The starting design is a nanobody that sits against an N-acetyltransferase domain-containing protein, using all three CDR loops to cover a surface made largely of strands.

Target sequence: MTEYKDSLAESFKAGVTTVRNDKFHRYELHVDGELAVISQFLDKPGHIDFIHTETKPQFNGQGLAKVLAHFALDDVVASGKRIIPHCPYIAAYLKKHEGYEQDVDWPAEMPVGEPDNE

Starting binder sequence: QVQLQESGGGLVQPGGSLRLSCAASGSISSMFSMGWYRQDPGKGRELVALIYILGVTEYAGSVKGRFTISRDNAKNTVYLEMSSLKPEDTAVYYCNAVLNTIDTPPQEFWGQGTQVTVSS

Here is the predicted structure of the unmutated complex.
């Protein structure tokens, strides 16, 4: 709608908004009109590939990137697309938060099972 | 303000190889993407290859398997290794970079182009 005002907004100052910006290939979080967090993506057939997440230094430590990740991942799932978490922040978020397991295609370059059991 | 300078173009026989280089006047480590486009006379500019900030690569179908893009952050340079060259690869090749940071709107930079000619 106009502004993100659910229960998460109650733990932050008023004026936190989240938006998907297709022109700039990123999800954005603004605090009182100032851009505070971005999550960059590539829009692929059937997938949104998250590349990079960044928080302005003066907004560090406030849990804002977590708020944006939640918004972005829900938006991707609602659009019917799958998630590729190349972005380290989004990957870590997905490991800590349940509910997206069926919607995630993990990048193949994670060699955890590769050194193999030979 | 970021200047891109291509090199490595030239005349080569079919089946040959070339390495294009794109040297940037500043750091490329924070570039959202860098890569190569090409343009035939009388046609639009088309994507050849891109490399994104975390190393994800993208290739046009016509060059996949023959061309390889890479970047060297220490030298602020992006490379296109072209092999098994065909007359259809003849074009002006342009280096492209996109800066997409939280501090600025995305900015796009282009080089001046380098000619690749594949002809017997």
């Amino acid at each position: 709608m106009t502004e993100y005002k659910d229960s998460l907004a109650e733990s932050f100052k008023a004026g936190v908004t989240t938006v998907r910006n297709d022109k700039f290939h990123r999800y954005e979080l603004h605090v009182d009109g100032e851009l505070a967090v971005i999550s960059q993506f590539l829009d692929k057939p059937g997938h949104i590939d998250f590349i990079h997440t960044e928080t302005k230094p003066q907004f560090n430590g406030q849990g804002l990137a977590k708020v944006l990740a939640h918004f972005a991942l829900d938006d991707v799932v609602a659009s019917g697309k799958r998630i590729i978490p190349h972005c380290p922040y989004i990957a870590a978020y997905l490991k800590k938060h349940e509910g997206y397991e069926q919607d995630v295609d993990w990048p193949a370059e994670m060699p955890v099972g590769e050194p193999d059991n030979e | 303000q970021v200047q891109l300078q291509e090199s490595g173009g030239g005349l080569v026989q079919p089946g040959g190889s070339l390495r294009l280089s794109c040297a940037a006047s500043g750091s490329i480590s924070s570039m959202f993407s860098m890569g190569w486009y090409r343009q035939d006379p009388g046609k639009g500019r088309e994507l050849v290859a891109l490399i994104y900030i975390l190393g994800v690569t993208e290739y046009a179908g016509s060059v996949k398997g023959r061309f390889t893009i890479s970047r060297d952050n220490a030298k602020n340079t992006v490379y296109l290794e072209m092999s098994s060259l065909k007359p259809e690869d003849t074009a002006v090749y342009y280096c492209n970079a996109v800066l997409n940071t939280i501090d600025t709107p995305p900015q796009e930079f282009w080089g001046q182009g380098t000619q690749v000619t594949v002809s017997s």

Residues are numbered sequentially along each chain, not by an antibody scheme. Read every effect on binding here as a prediction from computed structures, with nothing measured.

In CDR1, binder F32 rests on target Q40 and L42. In CDR2, Y52 meets target L42, L54 meets target P88, and V56 meets target I51 and H86. In CDR3, N100 and T101 make hydrogen bonds among target F24, R26 and Q40, I102 lies against target residues 35–38 and 54–56, and P105 and P106 cover target F24.

How does the design with L54I+N100T fare?

Result: It ranks lower than the start, which is kept. No reliable pose emerges, so the fate of binder N100's hydrogen bonds is unknown, and neither replacement can be singled out.

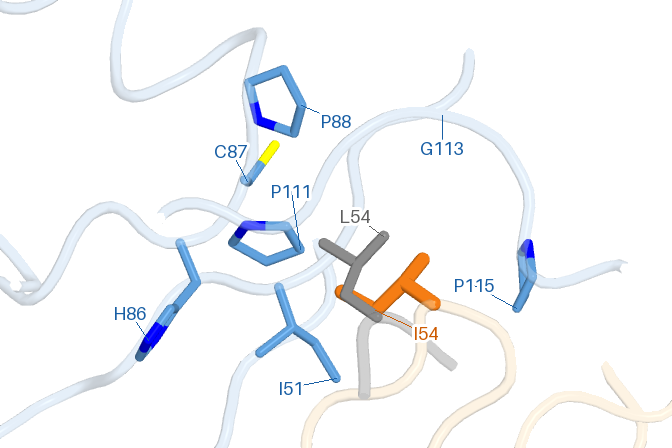
Binder L54I near target I51, H86 and P88, with the old side chain gray, the new one orange and target residues blue. These views use one predicted model apiece and draw its polar contacts as dashes; a bond that most other predictions lack is treated as absent in the text.

What does L54Q do in CDR2?

Result: Predicted binding is stronger, making this the best design so far. Glutamine still lies against target P88, while binder F32 and Y52 gain contact with target I51 and binder N100 adds a hydrogen bond to target Q40. These gains may outweigh binder P105 leaving target F24.

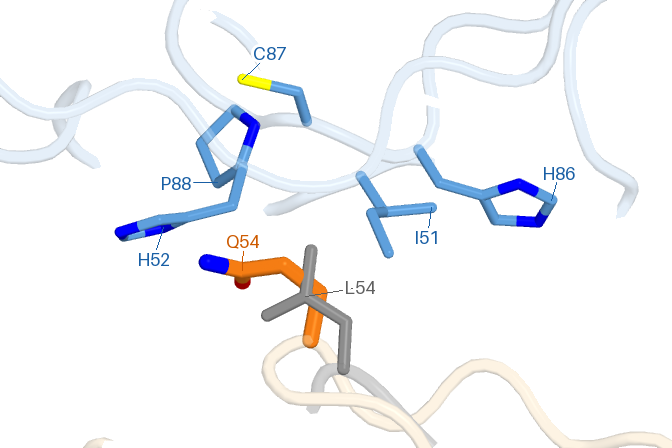
Binder L54Q beside target I51, H86 and P88.

What happens with I102H in CDR3?

Result: The design is inferior by the score, so I102 stays. Histidine forms hydrogen bonds with target E54 and touches K56, but gives up target L35 through I38. Polar bonds seem a poor exchange for that hydrophobic patch.

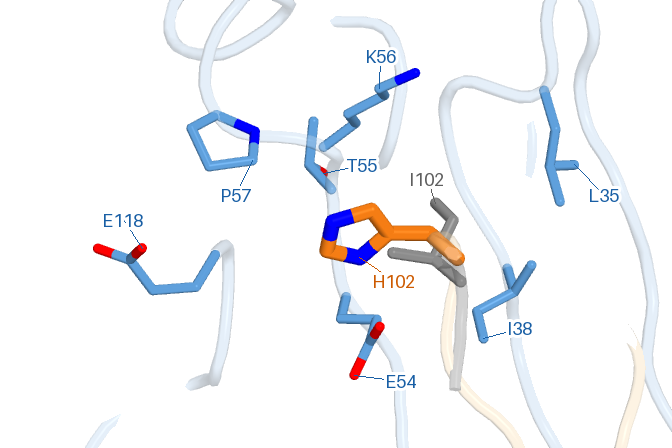
Binder I102H among target L35, I38, E54 and K56.

How does F32L in CDR1 compare?

Result: It ranks far lower and is dropped. Leucine keeps target Q40 but loses L42 and I51. The pose shifts, and binder N100 and T101 lose backbone hydrogen bonds, suggesting that the aromatic ring helps seat the whole nanobody.

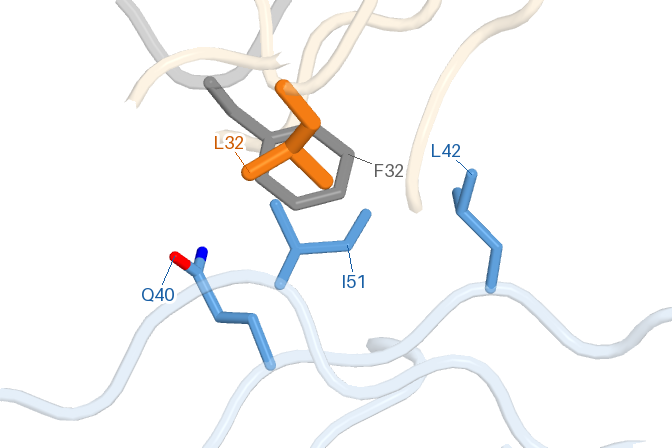
Binder F32L with target Q40, L42 and I51.

What about Q54G?

Result: This replacement is expected to help and is carried forward. Glycine gives up target P88 and only grazes I51, and binder N100 loses one hydrogen bond to target Q40. The contacts do not explain the gain, though less bulk may suit this part of CDR2.

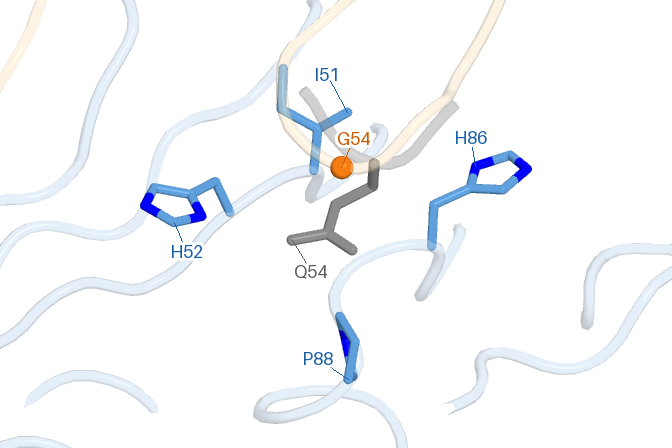
Binder Q54G near target I51, H52, H86 and P88.

What follows from N100W in CDR3?

Result: Predicted binding weakens, and N100 is retained. Tryptophan leans on target F24 but forfeits asparagine's hydrogen bonds to target F24, R26 and Q40, and neighboring binder T101 loses its bond to target R26. A new salt bridge from binder D103 to target K56 apparently cannot compensate.

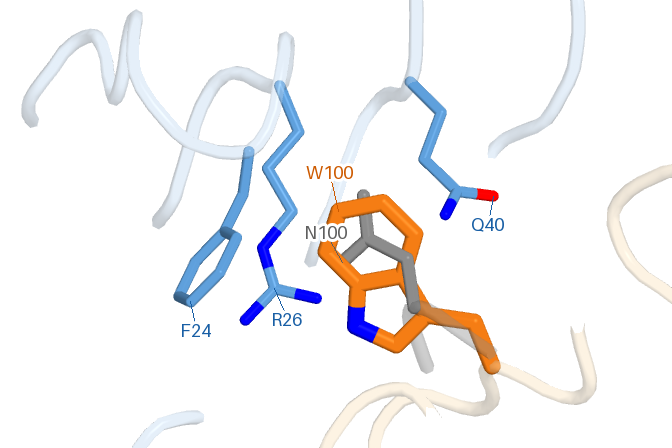
Binder N100W with target F24, R26 and Q40.

Where does I53R+D103Y rank?

Result: It ranks higher and becomes the best design so far. Where binder I53 simply lay against target I51 and H52, arginine makes hydrogen bonds to target Q40 and H52 and a salt bridge with E54. Tyrosine settles against target K56, which aspartate hardly reached. Both replacements look useful, but this design cannot separate them.

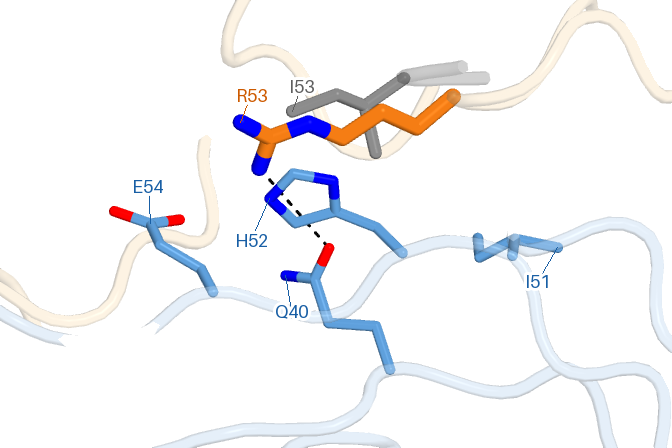
Binder I53R among target Q40, I51, H52 and E54.

What is the effect of F32I?

Result: Predicted binding is much weaker, so F32 remains. Isoleucine keeps target Q40 and I51 and picks up H52, but loses H25 and L42. The nanobody moves, and binder R53 loses its hydrogen bond to target Q40. As with leucine, a smaller aliphatic group seems unable to span the ring's site.

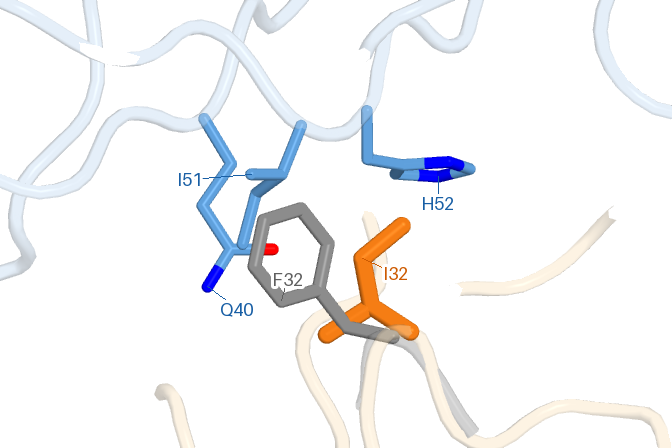
Binder F32I near target Q40, I51 and H52, with the old binder superimposed on the new pose.

How does F32L+I102T turn out?

Result: It is far inferior by the score and is discarded. With no dependable pose, the new contacts cannot be read. F32L already ranked far lower alone, so the share owed to the polar threonine is unknown.

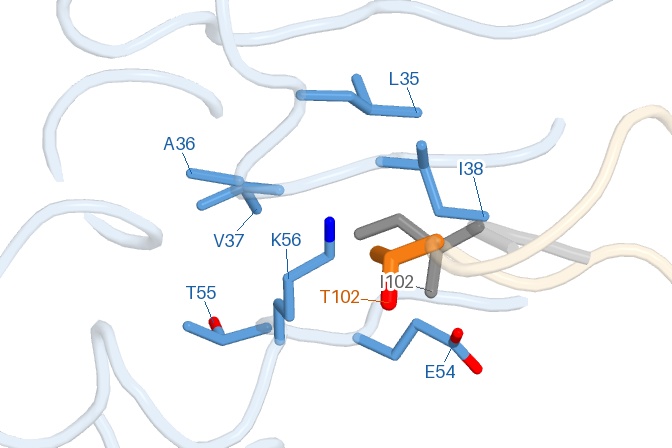
Binder I102T beside target L35 through I38 and E54 through K56.

What does Y103A change?

Result: The design ranks lower, and Y103 is kept. Alanine loses target K56 and finds no lasting partner, while binder R53 loses its hydrogen bond to target Q40. This suggests that tyrosine contributes in its own right, perhaps by laying its ring along the lysine's carbon chain.

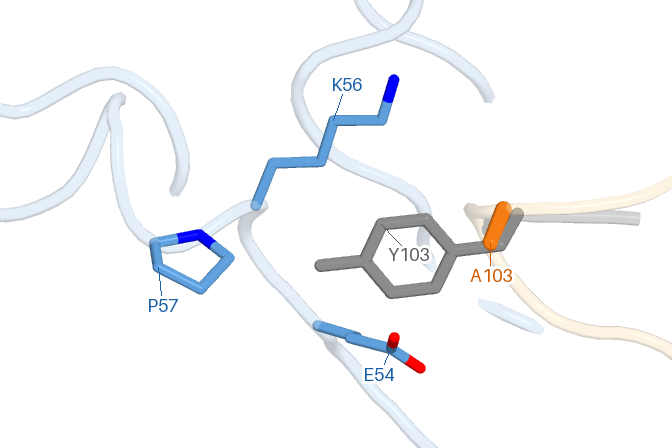
Binder Y103A near target E54, K56 and P57.

What comes of Y52L+T101N+Y103F?

Result: Together they are expected to hurt considerably, and none is kept. Leucine retains target L42 and adds I51, and asparagine preserves the backbone bond to target R26. Phenylalanine, however, leaves target K56 and merely brushes E54 and P57. Binder R53 also loses its hydrogen bonds to target Q40 and H52, which may outweigh a new salt bridge from binder E58 to target K44. No single replacement can be blamed.

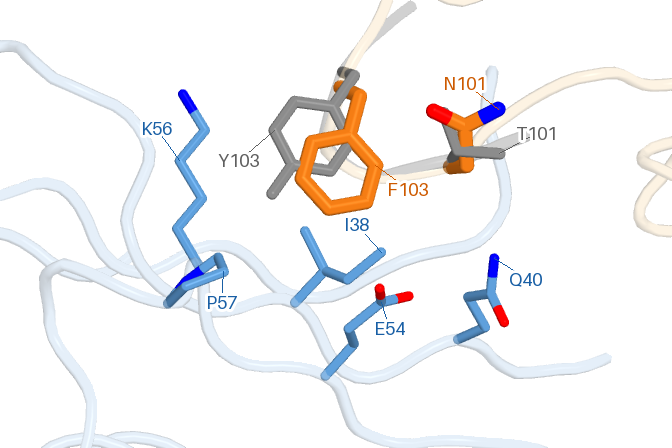
Binder T101N+Y103F with target I38, Q40, E54, K56 and P57.

How does T101G do?

Result: It ranks about level, and the best design so far keeps T101. Glycine makes the same hydrogen bond to target R26. That bond comes from the binder's backbone, which probably explains why the side chain can be spared.

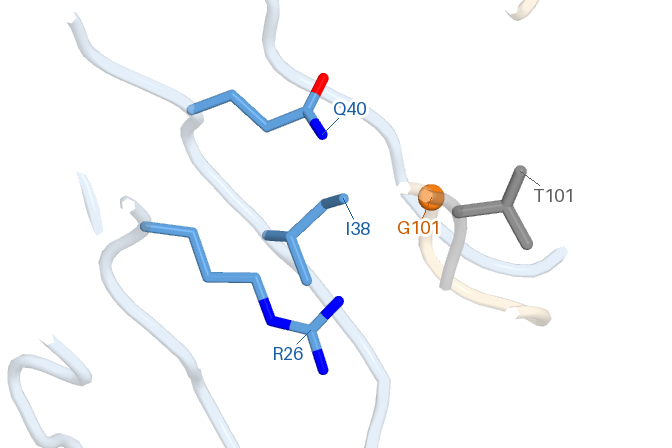
Binder T101G beside target R26, I38 and Q40.

What does I102H do now that R53 and Y103 are present?

Result: Predicted binding is far weaker, and the replacement is again set aside. This time there is no trustworthy pose to inspect. A polar ring may simply fit poorly where isoleucine covers target L35 through I38.

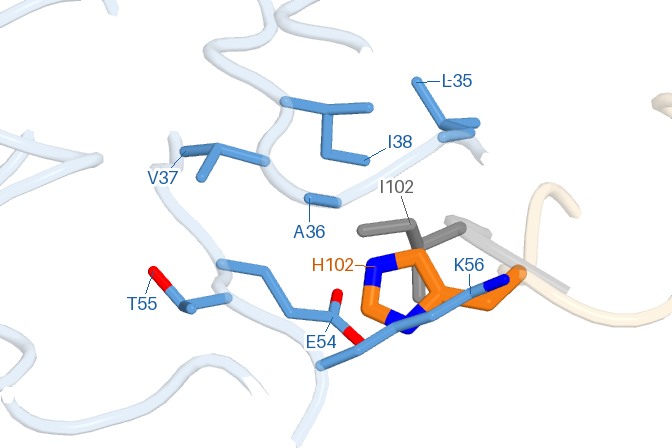
Binder I102H overlaid on the earlier design's pose, near target L35 through I38 and E54 through K56.

And Y52I in CDR2?

Result: It ranks much lower, so Y52 stays. Tyrosine rested on target L42, but the new design cannot be placed reliably. The shorter, branched side chain may be a poor substitute for a flat ring, although no contacts confirm this.

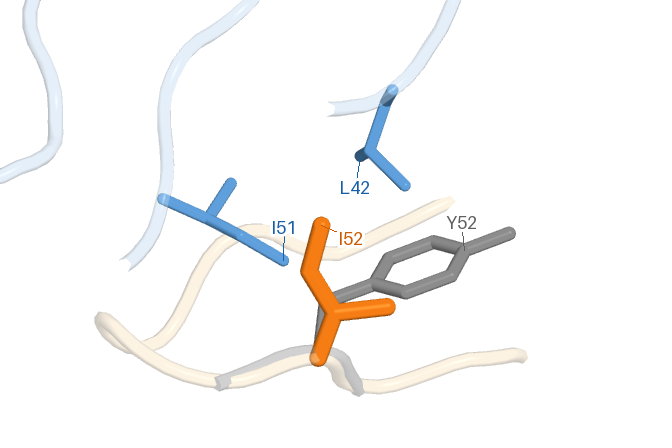
Binder Y52I overlaid on the earlier design's pose, beside target L42 and I51.

How does G55D+T101S+I102V compare?

Result: It is superior by the score, and all three are carried forward. Valine covers the same target residues as isoleucine and adds a backbone hydrogen bond to target E54. Serine keeps the backbone bond to target R26, and binder T104 gains one to that arginine. Binder D55, like the glycine before it, has no stable contact. Smaller side chains may let CDR3 settle closer, but the credit belongs to the set.

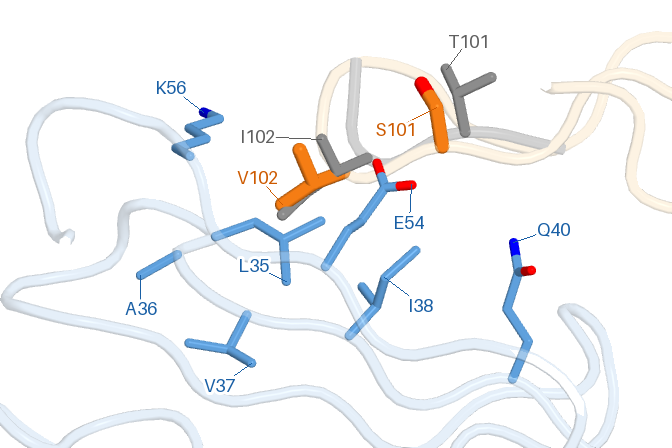
Binder T101S+I102V among target L35 through I38, Q40, E54 and K56.

What happens with G54A?

Result: Predicted binding strengthens, giving a new best design so far. Glycine only skimmed target I51 and H86, whereas alanine rests against H86, although binder V56 loses target L42. A methyl group may supply contact without the bulk of leucine or glutamine.

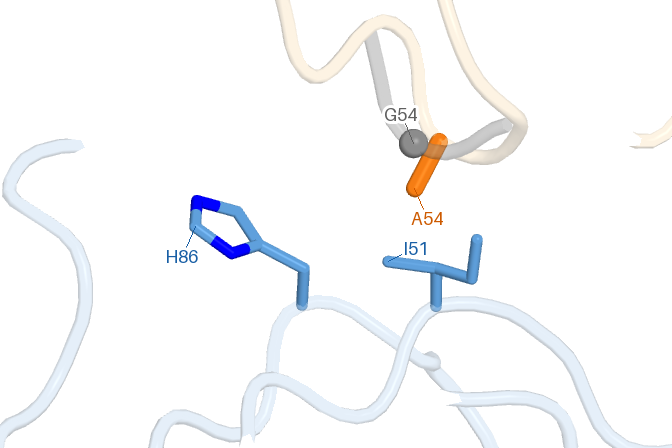
Binder G54A with target I51 and H86.

What does V56W do in CDR2?

Result: The design ranks far lower, and V56 is retained. Tryptophan holds target H86 but loses I51, and the pose changes. Binder F32 loses target H25, and binder R53 loses target I51 and its hydrogen bond to Q40. The large ring probably pushes its neighbors out of place, despite a new salt bridge between binder E58 and target K44.

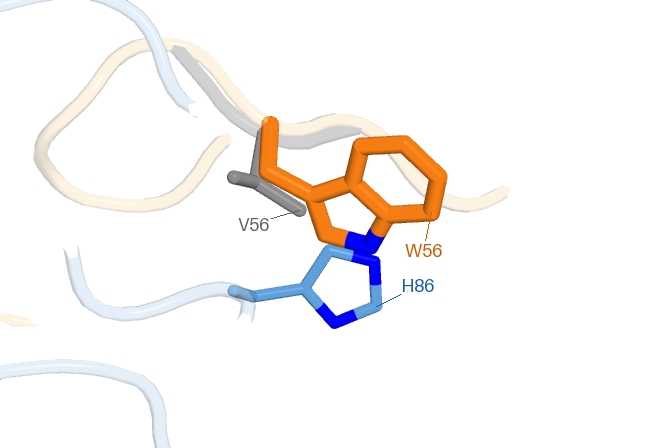
Binder V56W near target H86, with the old binder superimposed on the new pose.

The best design overall carries I53R+L54A+G55D+T101S+I102V+D103Y relative to the start. It ranks far higher than the starting design, and its interface is predicted with confidence.

Final binder sequence: QVQLQESGGGLVQPGGSLRLSCAASGSISSMFSMGWYRQDPGKGRELVALIYRADVTEYAGSVKGRFTISRDNAKNTVYLEMSSLKPEDTAVYYCNAVLNSVYTPPQEFWGQGTQVTVSS

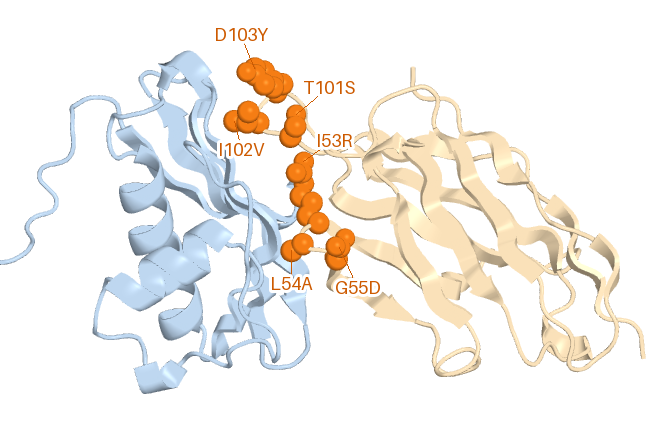
The whole final complex, with the target pale blue, the binder pale orange and side chains that differ from the start as orange spheres.

What does this target want from a binder?

The predictions favor aromatic rings at three binder positions: F32 across target H25, Q40, L42 and I51, Y52 on target L42, and Y103 on target K56. In CDR2, they favor compact side chains, A54 and V56, against target H86. Binder R53 offers hydrogen bonds and a positive charge facing target E54, though it was never tested alone.

In CDR3, they favor N100 for its hydrogen bonds to target F24, R26 and Q40, and valine or isoleucine at 102 for the hydrophobic patch on target L35 through I38. Binder position 101 bonds through its backbone and tolerates small residues.

The predictions disfavor aliphatic replacements at binder 32 and 52, tryptophan at 56 or 100, histidine at 102 and alanine at 103. An extra salt bridge is not expected to rescue a design that disturbs the central packing and hydrogen bonds.